# Shaping a helical minibinder for an RrF2 family regulator

A lone glutamate stood out among the mostly hydrophobic residues of the binding site on the target, an RrF2 family transcriptional regulator from Exiguobacterium. The starting design, a 69-residue minibinder, laid two helices across this site.

Target sequence: MRSVTYMRITVAMEYGIATILYVGQESTSSRSGKTRYVTIEEISRACGISRNHLNKVVYLLGQSGLLHTFRGRNGGMTLGKPLSAISLGEVIQLFQTEWHWSEVGSFQRRIQSLLQVPLQEAQHSSYLVLNQISFADLLKQM

Starting binder sequence: MEALDRLLLRILEFHARALAVVYGRVIRREGDPEVRRGLREHYRAHMRSVREAERRIRRRIRERRRAAQ

Computed backbone of the complex, before any changes:
């Protein structure tokens, strides 16, 4: 099925951004020189996000390499790369869902074909801007 | 977190403007009333997503401010 994609701001995306910021903030706060592992419980309490939703978000972030995760009773997470190397655009892109129209006939395929290139061009321009904003930049503004 | 929420609202405002421009341009090139209607319906679906996100973020800002009082 072909789909037309344009950037959206979803709940999962918002939680992913908040998670990266929290983990990054706690990492830069460490004064002991030891790596501090952040837990799901901490993020859930600090950000007001259910554990079930966080599990899904953290799984995706870990799979993408944005977080490094450890399972088990002493499990937790750290950043997978420095905040200065994580862009807002890449996180937004990770959580994008494609538009999936219901089963469509030739009419809806016509509508989608008219929109394909114009929406792709607009989205590309948006990502050029968003990829210039790092999570290090975001954290400084907090 | 308010700084992030404010940034997200600015991104959504940009999205709304971009969608209006793109759909307006595509619709203006179409003479067939049924195709124009289909394009407007597609636009409305995108705008519903934008408005839902805006409401969610504005509610979060209000709740944060209330908790700080």
């Amino acid at each position: 099925m072909r789909s037309v994609t344009y950037m959206r701001i979803t709940v999962a995306m918002e939680y992913g951004i908040a998670t990266i910021l929290y983990v990054g903030q706690e990492s830069t706060s460490s004064r002991s020189g030891k790596t501090r592992y952040v837990t799901i419980e901490e993020i859930s309490r600090a950000c007001g996000i259910s554990r079930n939703h966080l599990n899904k978000v953290v799984y995706l972030l870990g799979q993408s390499g944005l977080l490094h995760t450890f399972r088990g009773r002493n499990g937790g997470m750290t950043l997978g790369k420095p905040l200065s190397a994580i862009s807002l655009g890449e996180v937004i892109q990770l959580f994008q869902t494609e538009w999936h129209w219901s089963e469509v006939g030739s009419f809806q395929r016509r509508i989608q074909s008219l929109l394909q290139v114009p929406l792709q061009e607009a989205q590309h321009s948006s990502y050029l801007v968003l990829n210039q904003i790092s999570f290090a930049d975001l954290l400084k503004q907090m | 977190m308010e700084a992030l929420d404010r940034l997200l609202l600015r991104i959504l405002e940009f999205h709304a403007r971009a969608l209006a421009v793109v759909y307006g341009r595509v619709i203006r090139r179409e003479g067939d009333p049924e195709v124009r209607r289909g394009l407007r319906e597609h636009y409305r679906a995108h705008m519903r997503s934008v408005r839902e996100a805006e409401r969610r973020i504005r509610r979060r800002i209000r709740e944060r401010r209330r908790a700080a009082q």

That glutamate, target Glu14, faced the far end of the binder's second helix. The site also included a target loop from Tyr6 to Thr10 and a largely nonpolar helical surface from Phe107 to Leu130. All structures and outcomes described here were predicted by computation, and none was tested experimentally. Each trial edited the best binder so far, called the reference, and was compared with it.

## Trial 1: F14L, A45L and R60W

Binder Phe14, in the first helix, rested on target Ser126. In the second helix, Ala45 touched target Trp99 and Trp101, and binder Arg60 formed a salt bridge with target Glu14. Against the target, these edits made for a worse predicted binder.

Neither Leu14 nor Trp60 held a steady contact, and Leu45 kept only target Trp99. The lost aromatic packing and charge pair may both have contributed.

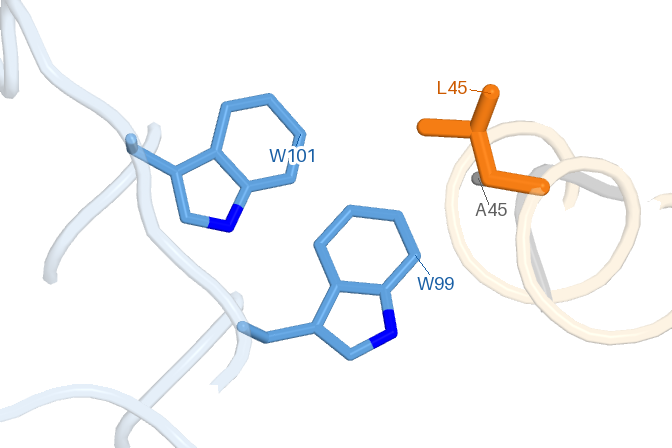
A45L is shown near target Trp99 and Trp101, with the old side chain gray, the new one orange and target residues blue. In every panel, a dashed line is a polar contact in that particular model; the text goes by what most predictions agree on, which may be fewer bonds.

## Trial 2: S49E

Ser49, in the binder's second helix, only grazed target Arg8 and Trp99. For binding to the target, S49E was predicted to be beneficial, and it entered the reference.

Glu49 formed a salt bridge with target Arg8. The likely advantage was a polar side chain long enough to engage a loop that serine scarcely reached.

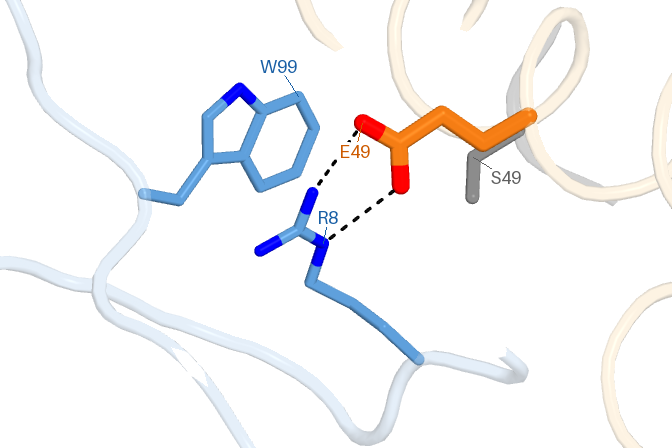
S49E is shown with target Arg8 and Trp99.

## Trial 3: H15E

His15, in the binder's first helix, lay against target Tyr6 and Met7 and hydrogen-bonded to the latter's backbone. Relative to the reference, the H15E design was expected to bind about the same, and it was not kept.

Glu15 retained only target Tyr6. Elsewhere, binder Glu30 gained target Leu114 while binder Val35 lost target Phe107, so the changes may have balanced out.

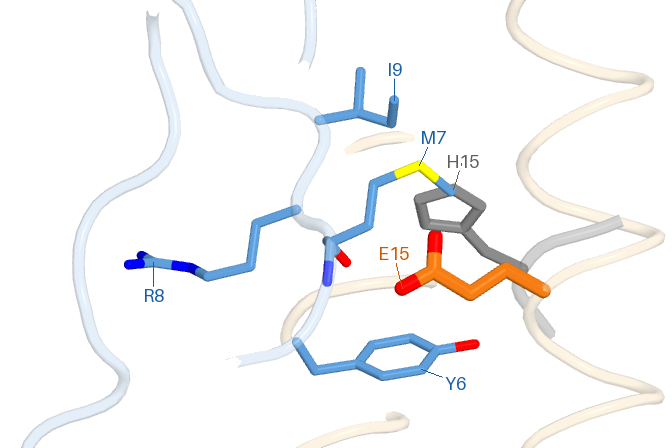
H15E is shown with target Tyr6, Met7, Arg8 and Ile9.

## Trial 4: Y23L, I57E and R60Q

Binder Tyr23, in the first helix, touched target Leu115, while binder Ile57 and Arg60 met target Glu14 through packing and a salt bridge, respectively. The edits made for a far worse binder in the prediction.

Leu23 moved to target Leu119. Gln60 gave up the salt bridge, and binder Glu57 and Asp5 both lay close to target Glu14. Repulsion among these acids was a plausible cause, though no edit was tested alone.

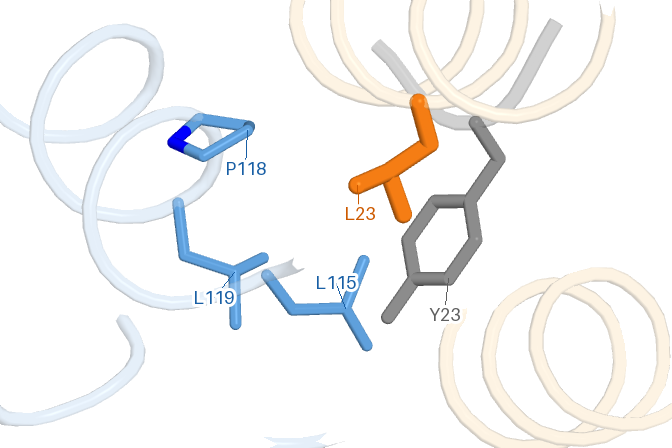
Y23L is shown with target Leu115, Pro118 and Leu119.

## Trial 5: A45T, A53L and R56L

Along the binder's second helix, Ala45 touched target Trp99 and Ala53 brushed target Ile9. Binder Arg56 lay on target Val11 and paired with target Glu14. For predicted binding, the combination was detrimental.

Thr45 kept its partner and Leu53 settled against target Ile9, but Leu56 had no lasting contact. The added packing probably could not repay the loss of the arginine's interactions.

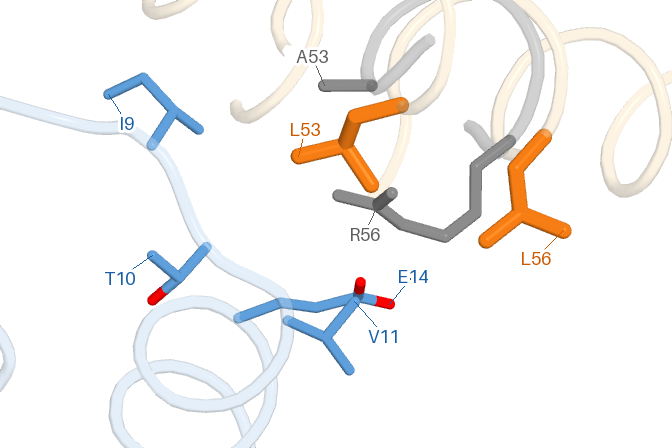
A53L and R56L are shown with target Ile9, Val11 and Glu14.

## Trial 6: I11W, H15N and L19D

In the binder's first helix, Ile11 grazed target Ile9 and Leu88, His15 met target Tyr6 and Met7, and Leu19 also touched that tyrosine. Relative to the reference, this design was predicted to bind far worse.

Trp11 made broad contact, including target Met7, Ile92 and Leu130. Asn15 hydrogen-bonded to target Ser126, and Asp19 put a charge against target Leu119. The whole binder shifted, suggesting that the bulky ring or the new charge fitted poorly in the original position.

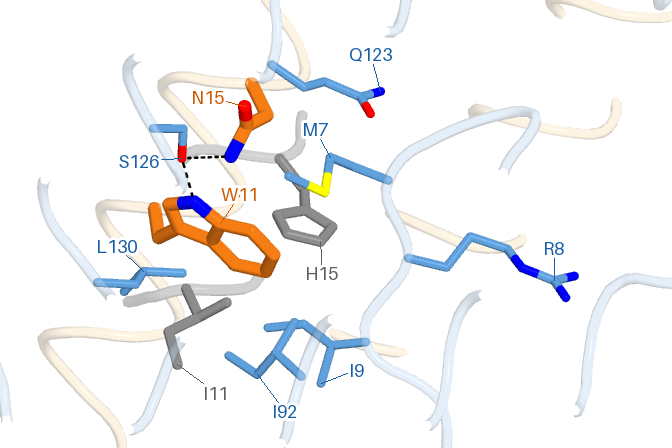
I11W and H15N are shown with target Met7, Ile9, Ile92, Ser126 and Leu130.

## Trial 7: L12Y, H15E and H46Q

Binder Leu12 touched target Ile9, and binder His15 met target Tyr6 and Met7. On the binder's second helix, His46 rested on target Tyr6 and Trp99. Against the target, the edits made for a better predicted binder, and all three were carried forward.

Tyr12 kept target Ile9 and added packing and a hydrogen bond to target Glu14. Glu15 bonded to the backbone of target Ile9, and Gln46 to target Tyr6 and Arg8. Since H15E alone had been neutral, the gain presumably required at least one of its companions.

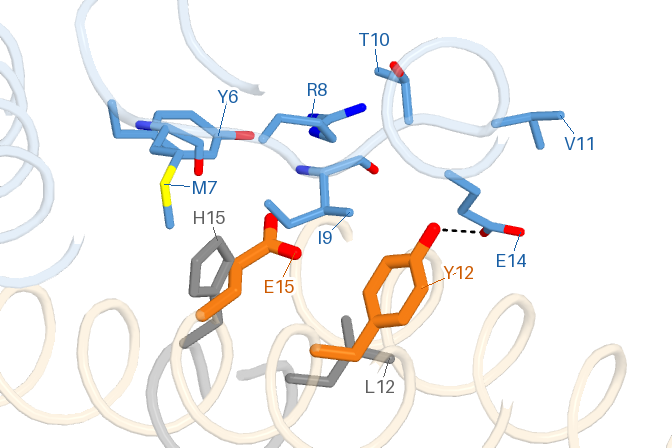
H15E and L12Y are shown with target Arg8, Ile9 and Glu14.

## Trial 8: L7Y, E34R and Q46D

Binder Leu7 touched target Leu138, binder Glu34 touched target Phe107, and binder Gln46 hydrogen-bonded to target Tyr6 and Arg8. The computed effect on binding was detrimental.

Tyr7 and Arg34 kept the same partners, but Asp46 lost both hydrogen bonds. Aspartate is shorter than glutamine and lacks its amide donor, which may explain part of the decline.

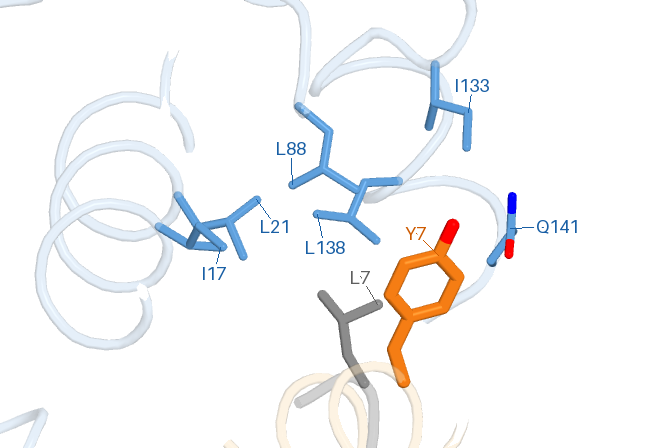
L7Y is shown with target Leu88, Leu138 and Gln141.

## Trial 9: E15D, Y23D and E34R

Binder Glu15 lay along target Arg8 and Ile9, bonding to the latter's backbone. Binder Tyr23 and Glu34 touched target Leu115 and Phe107, respectively. Compared with the reference, the design was expected to bind far worse.

Asp15 moved to target Tyr6 and Met7 without the backbone bond, while Asp23 and Arg34 hardly reached their partners. Binder Tyr12 also lost its bond to target Glu14. Polar and hydrophobic losses probably added up.

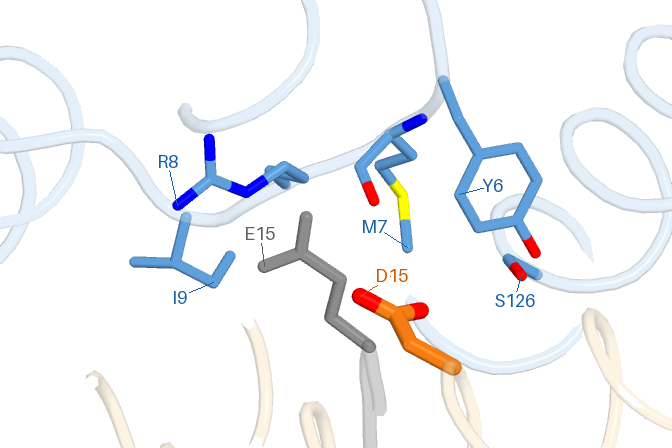
E15D is shown with target Tyr6, Met7, Arg8 and Ile9.

## Trial 10: F14M

Binder Phe14 now spanned target Met7, Ser126, Val129 and Leu130. Against the target, F14M made for a worse modelled binder.

Of those partners, Met14 retained only target Leu130. Hydrophobicity alone was apparently insufficient: a broad, rigid ring covered this patch in a way that a thin, flexible chain did not.

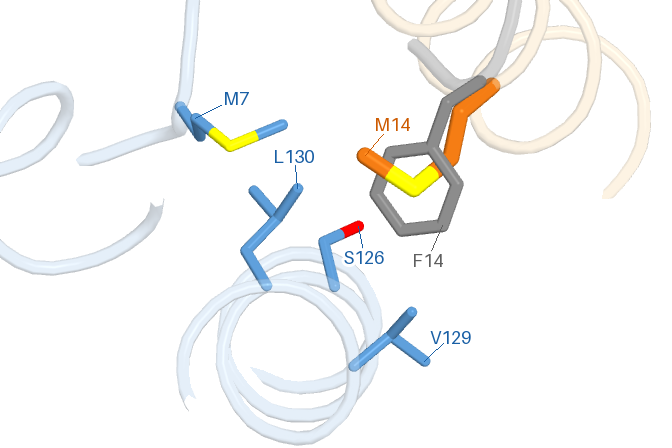
F14M is shown with target Met7, Ser126, Val129 and Leu130.

## Trial 11: E30F, G38F and L39F

Glu30, in the loop between the binder's helices, touched target Leu114. Binder Gly38 skimmed target Phe107 and Ile111, and binder Leu39 rested on target Ile111 and Leu115. For binding, the edits were predicted to be strongly detrimental.

Phe30 kept its partner and Phe38 engaged target Phe107, Gln108 and Ile111, but Phe39 held only target Leu115. The binder shifted, and its Ile11 lost target Ile9 and Leu88. The added bulk may have levered the first helix out of place.

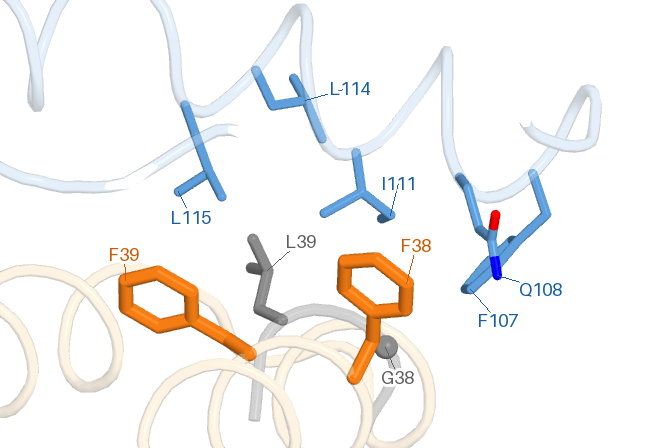
G38F and L39F are shown with target Phe107, Gln108, Ile111 and Leu115.

## Trial 12: L8A, E34W and G38A

Binder Leu8 lay against target Glu14. Early in the binder's second helix, Glu34 touched target Phe107 and Gly38 made only glancing contact. These edits made for a far worse predicted binder.

Ala38 gained packing on target Phe107 and Ile111, but Ala8 and Trp34 scarcely met the target. Binder Tyr12 and Glu15 also lost packing, so shortening Leu8 may have removed support for the neighbouring turns of the helix.

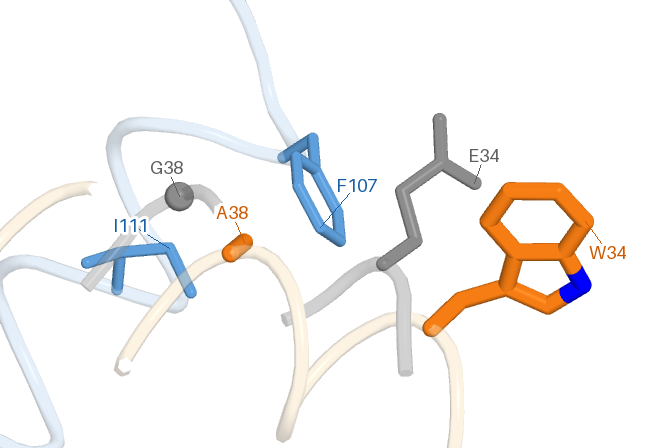
G38A and E34W are shown with target Phe107 and Ile111.

## Trial 13: M1I, L4M and L7H

Near the binder's amino terminus, Met1, Leu4 and Leu7 touched target Cys47, Ala18 and Leu138, respectively. Relative to the reference, the design was predicted to bind worse.

Ile1 moved to target Ala46, and Met4 added target Leu21 and Cys47. His7 bonded to the backbone of target Leu138 and reached target Gln141 and Met142. These richer contacts did not explain the result.

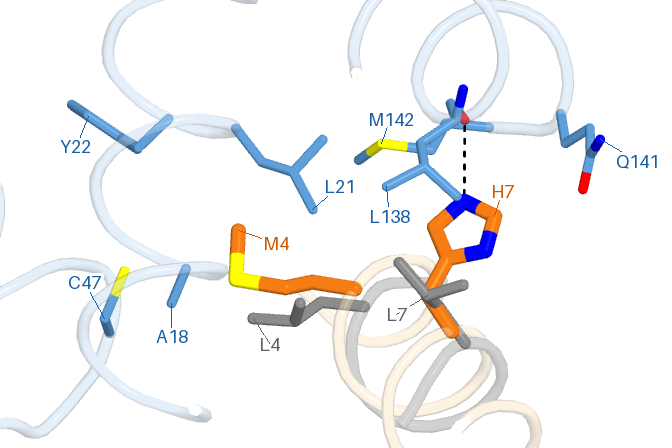
L4M and L7H are shown with target Ala18, Leu21, Cys47 and Leu138.

## Trial 14: E15D

Binder Glu15 rested on target Arg8 and Ile9 and hydrogen-bonded to the backbone of that isoleucine. For predicted binding, E15D by itself was detrimental.

Asp15 only brushed the loop, and binder Tyr12 lost its packing on target Glu14. Because the charge was unchanged, the likely cause was reach: aspartate is one methylene shorter.

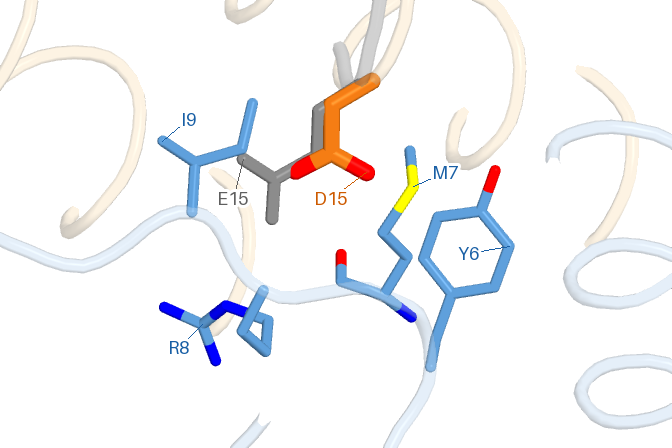
E15D is shown beside target residues Tyr6 to Ile9.

## Trial 15: Y12L, E30T and V35L

Binder Tyr12 linked target Ile9 and Glu14, binder Glu30 touched target Leu114, and binder Val35 skimmed the helix around target Arg110. Compared with the reference, this design was expected to bind worse.

Leu35 gained packing on target Phe107 and Arg110, but Thr30 nearly lost its partner and Leu12 kept only target Ile9. Removing the tyrosine's hydrogen bond to target Glu14 plausibly contributed.

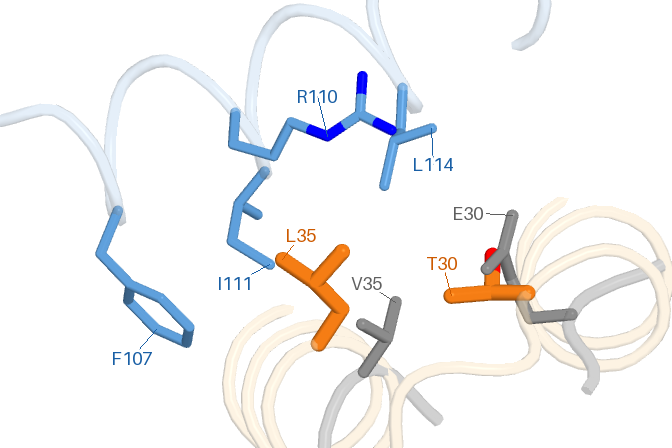
V35L and E30T are shown with target Phe107, Arg110 and Leu114.

## Trial 16: A3V

Ala3, at the start of the binder's first helix, touched target Met142. Against the target, A3V made for a worse predicted binder.

Val3 kept that contact, so the interface offered no explanation. One possibility was that beta-branched valine suited the helix less well than alanine.

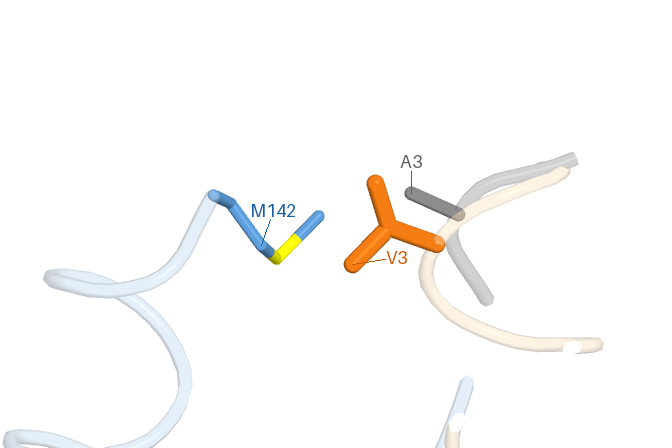
A3V is shown with target Met142.

## Trial 17: Y23F, V35Y and E49R

Binder Tyr23 rested on target Leu115, and binder Val35 grazed target Phe107, Arg110, Ile111 and Leu114. Binder Glu49 by now scarcely touched target Arg8. For binding to the target, the edits were predicted to be beneficial, and this design became the reference.

Phe23 kept its partner, and Tyr35 lay against target Phe107, Arg110 and Ile111. Arg49 packed along target Arg8 despite their like charges and bonded to the backbone of target Ile9. Binder His42 gained a hydrogen bond to target Gln108. Fuller packing and the new bonds probably outweighed any repulsion, though no single edit could be credited.

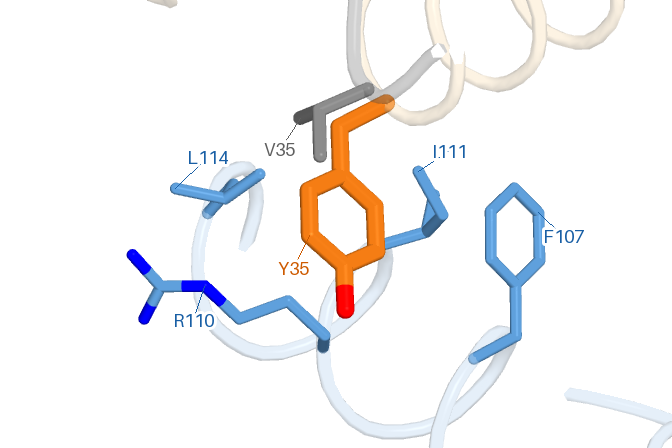
V35Y is shown with target Phe107, Arg110, Ile111 and Leu114.

## Trial 18: I11V, F14A and Y35H

Binder Ile11 touched target Ile9 and Leu88, and binder Phe14 covered target Met7, Ser126, Val129 and Leu130. Binder Tyr35 lay on target Phe107, Arg110 and Ile111. Relative to the reference, the design was predicted to bind far worse.

His35 kept the same partners, but Val11 lost target Leu88 and Ala14 made no steady contact. Removing the phenyl ring probably mattered, as F14M had also suggested.

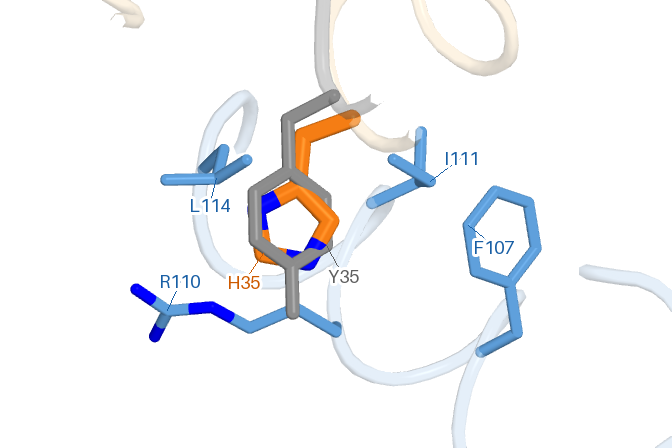
Y35H is shown with target Phe107, Arg110, Ile111 and Leu114.

## What the predictions favored

The best design came from trial 17 and was predicted to bind far better than the start. It carried L12Y, H15E, Y23F, V35Y, H46Q and S49R.

Final binder sequence: MEALDRLLLRIYEFEARALAVVFGRVIRREGDPEYRRGLREHYRAQMRRVREAERRIRRRIRERRRAAQ

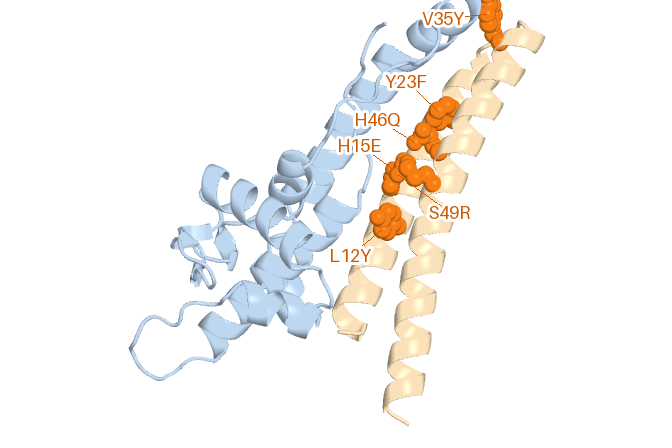
The final complex is shown with the target pale blue, the binder pale orange and side chains that differ from the start as orange spheres.

Along the target's Tyr6 to Thr10 loop, the predictions favored long polar side chains: binder Glu15, Gln46 and Arg49. Length mattered most clearly at position 15. Position 49 appeared in improved designs with either charge, suggesting that reach counted there too. Around target Glu14, the favored arrangement was a hydrogen bond from binder Tyr12, a salt bridge from binder Arg56 and packing from binder Leu8.

On the target's hydrophobic helices, the predictions favored an aromatic ring at binder position 14, and they preferred alanine to valine at position 3. Binder Ile11, Phe23, Tyr35, Leu39 and His42 supplied further packing, although their individual contributions were never isolated.

The changes to avoid, by these predictions, were shortening binder Glu15 and removing the ring of binder Phe14. Combined edits also argued against acids near target Glu14, aspartate at binder positions 19, 23 or 46, loss of binder Arg56 or Arg60, and large rings at binder positions 11, 38 and 39, which accompanied a shift of the whole binder.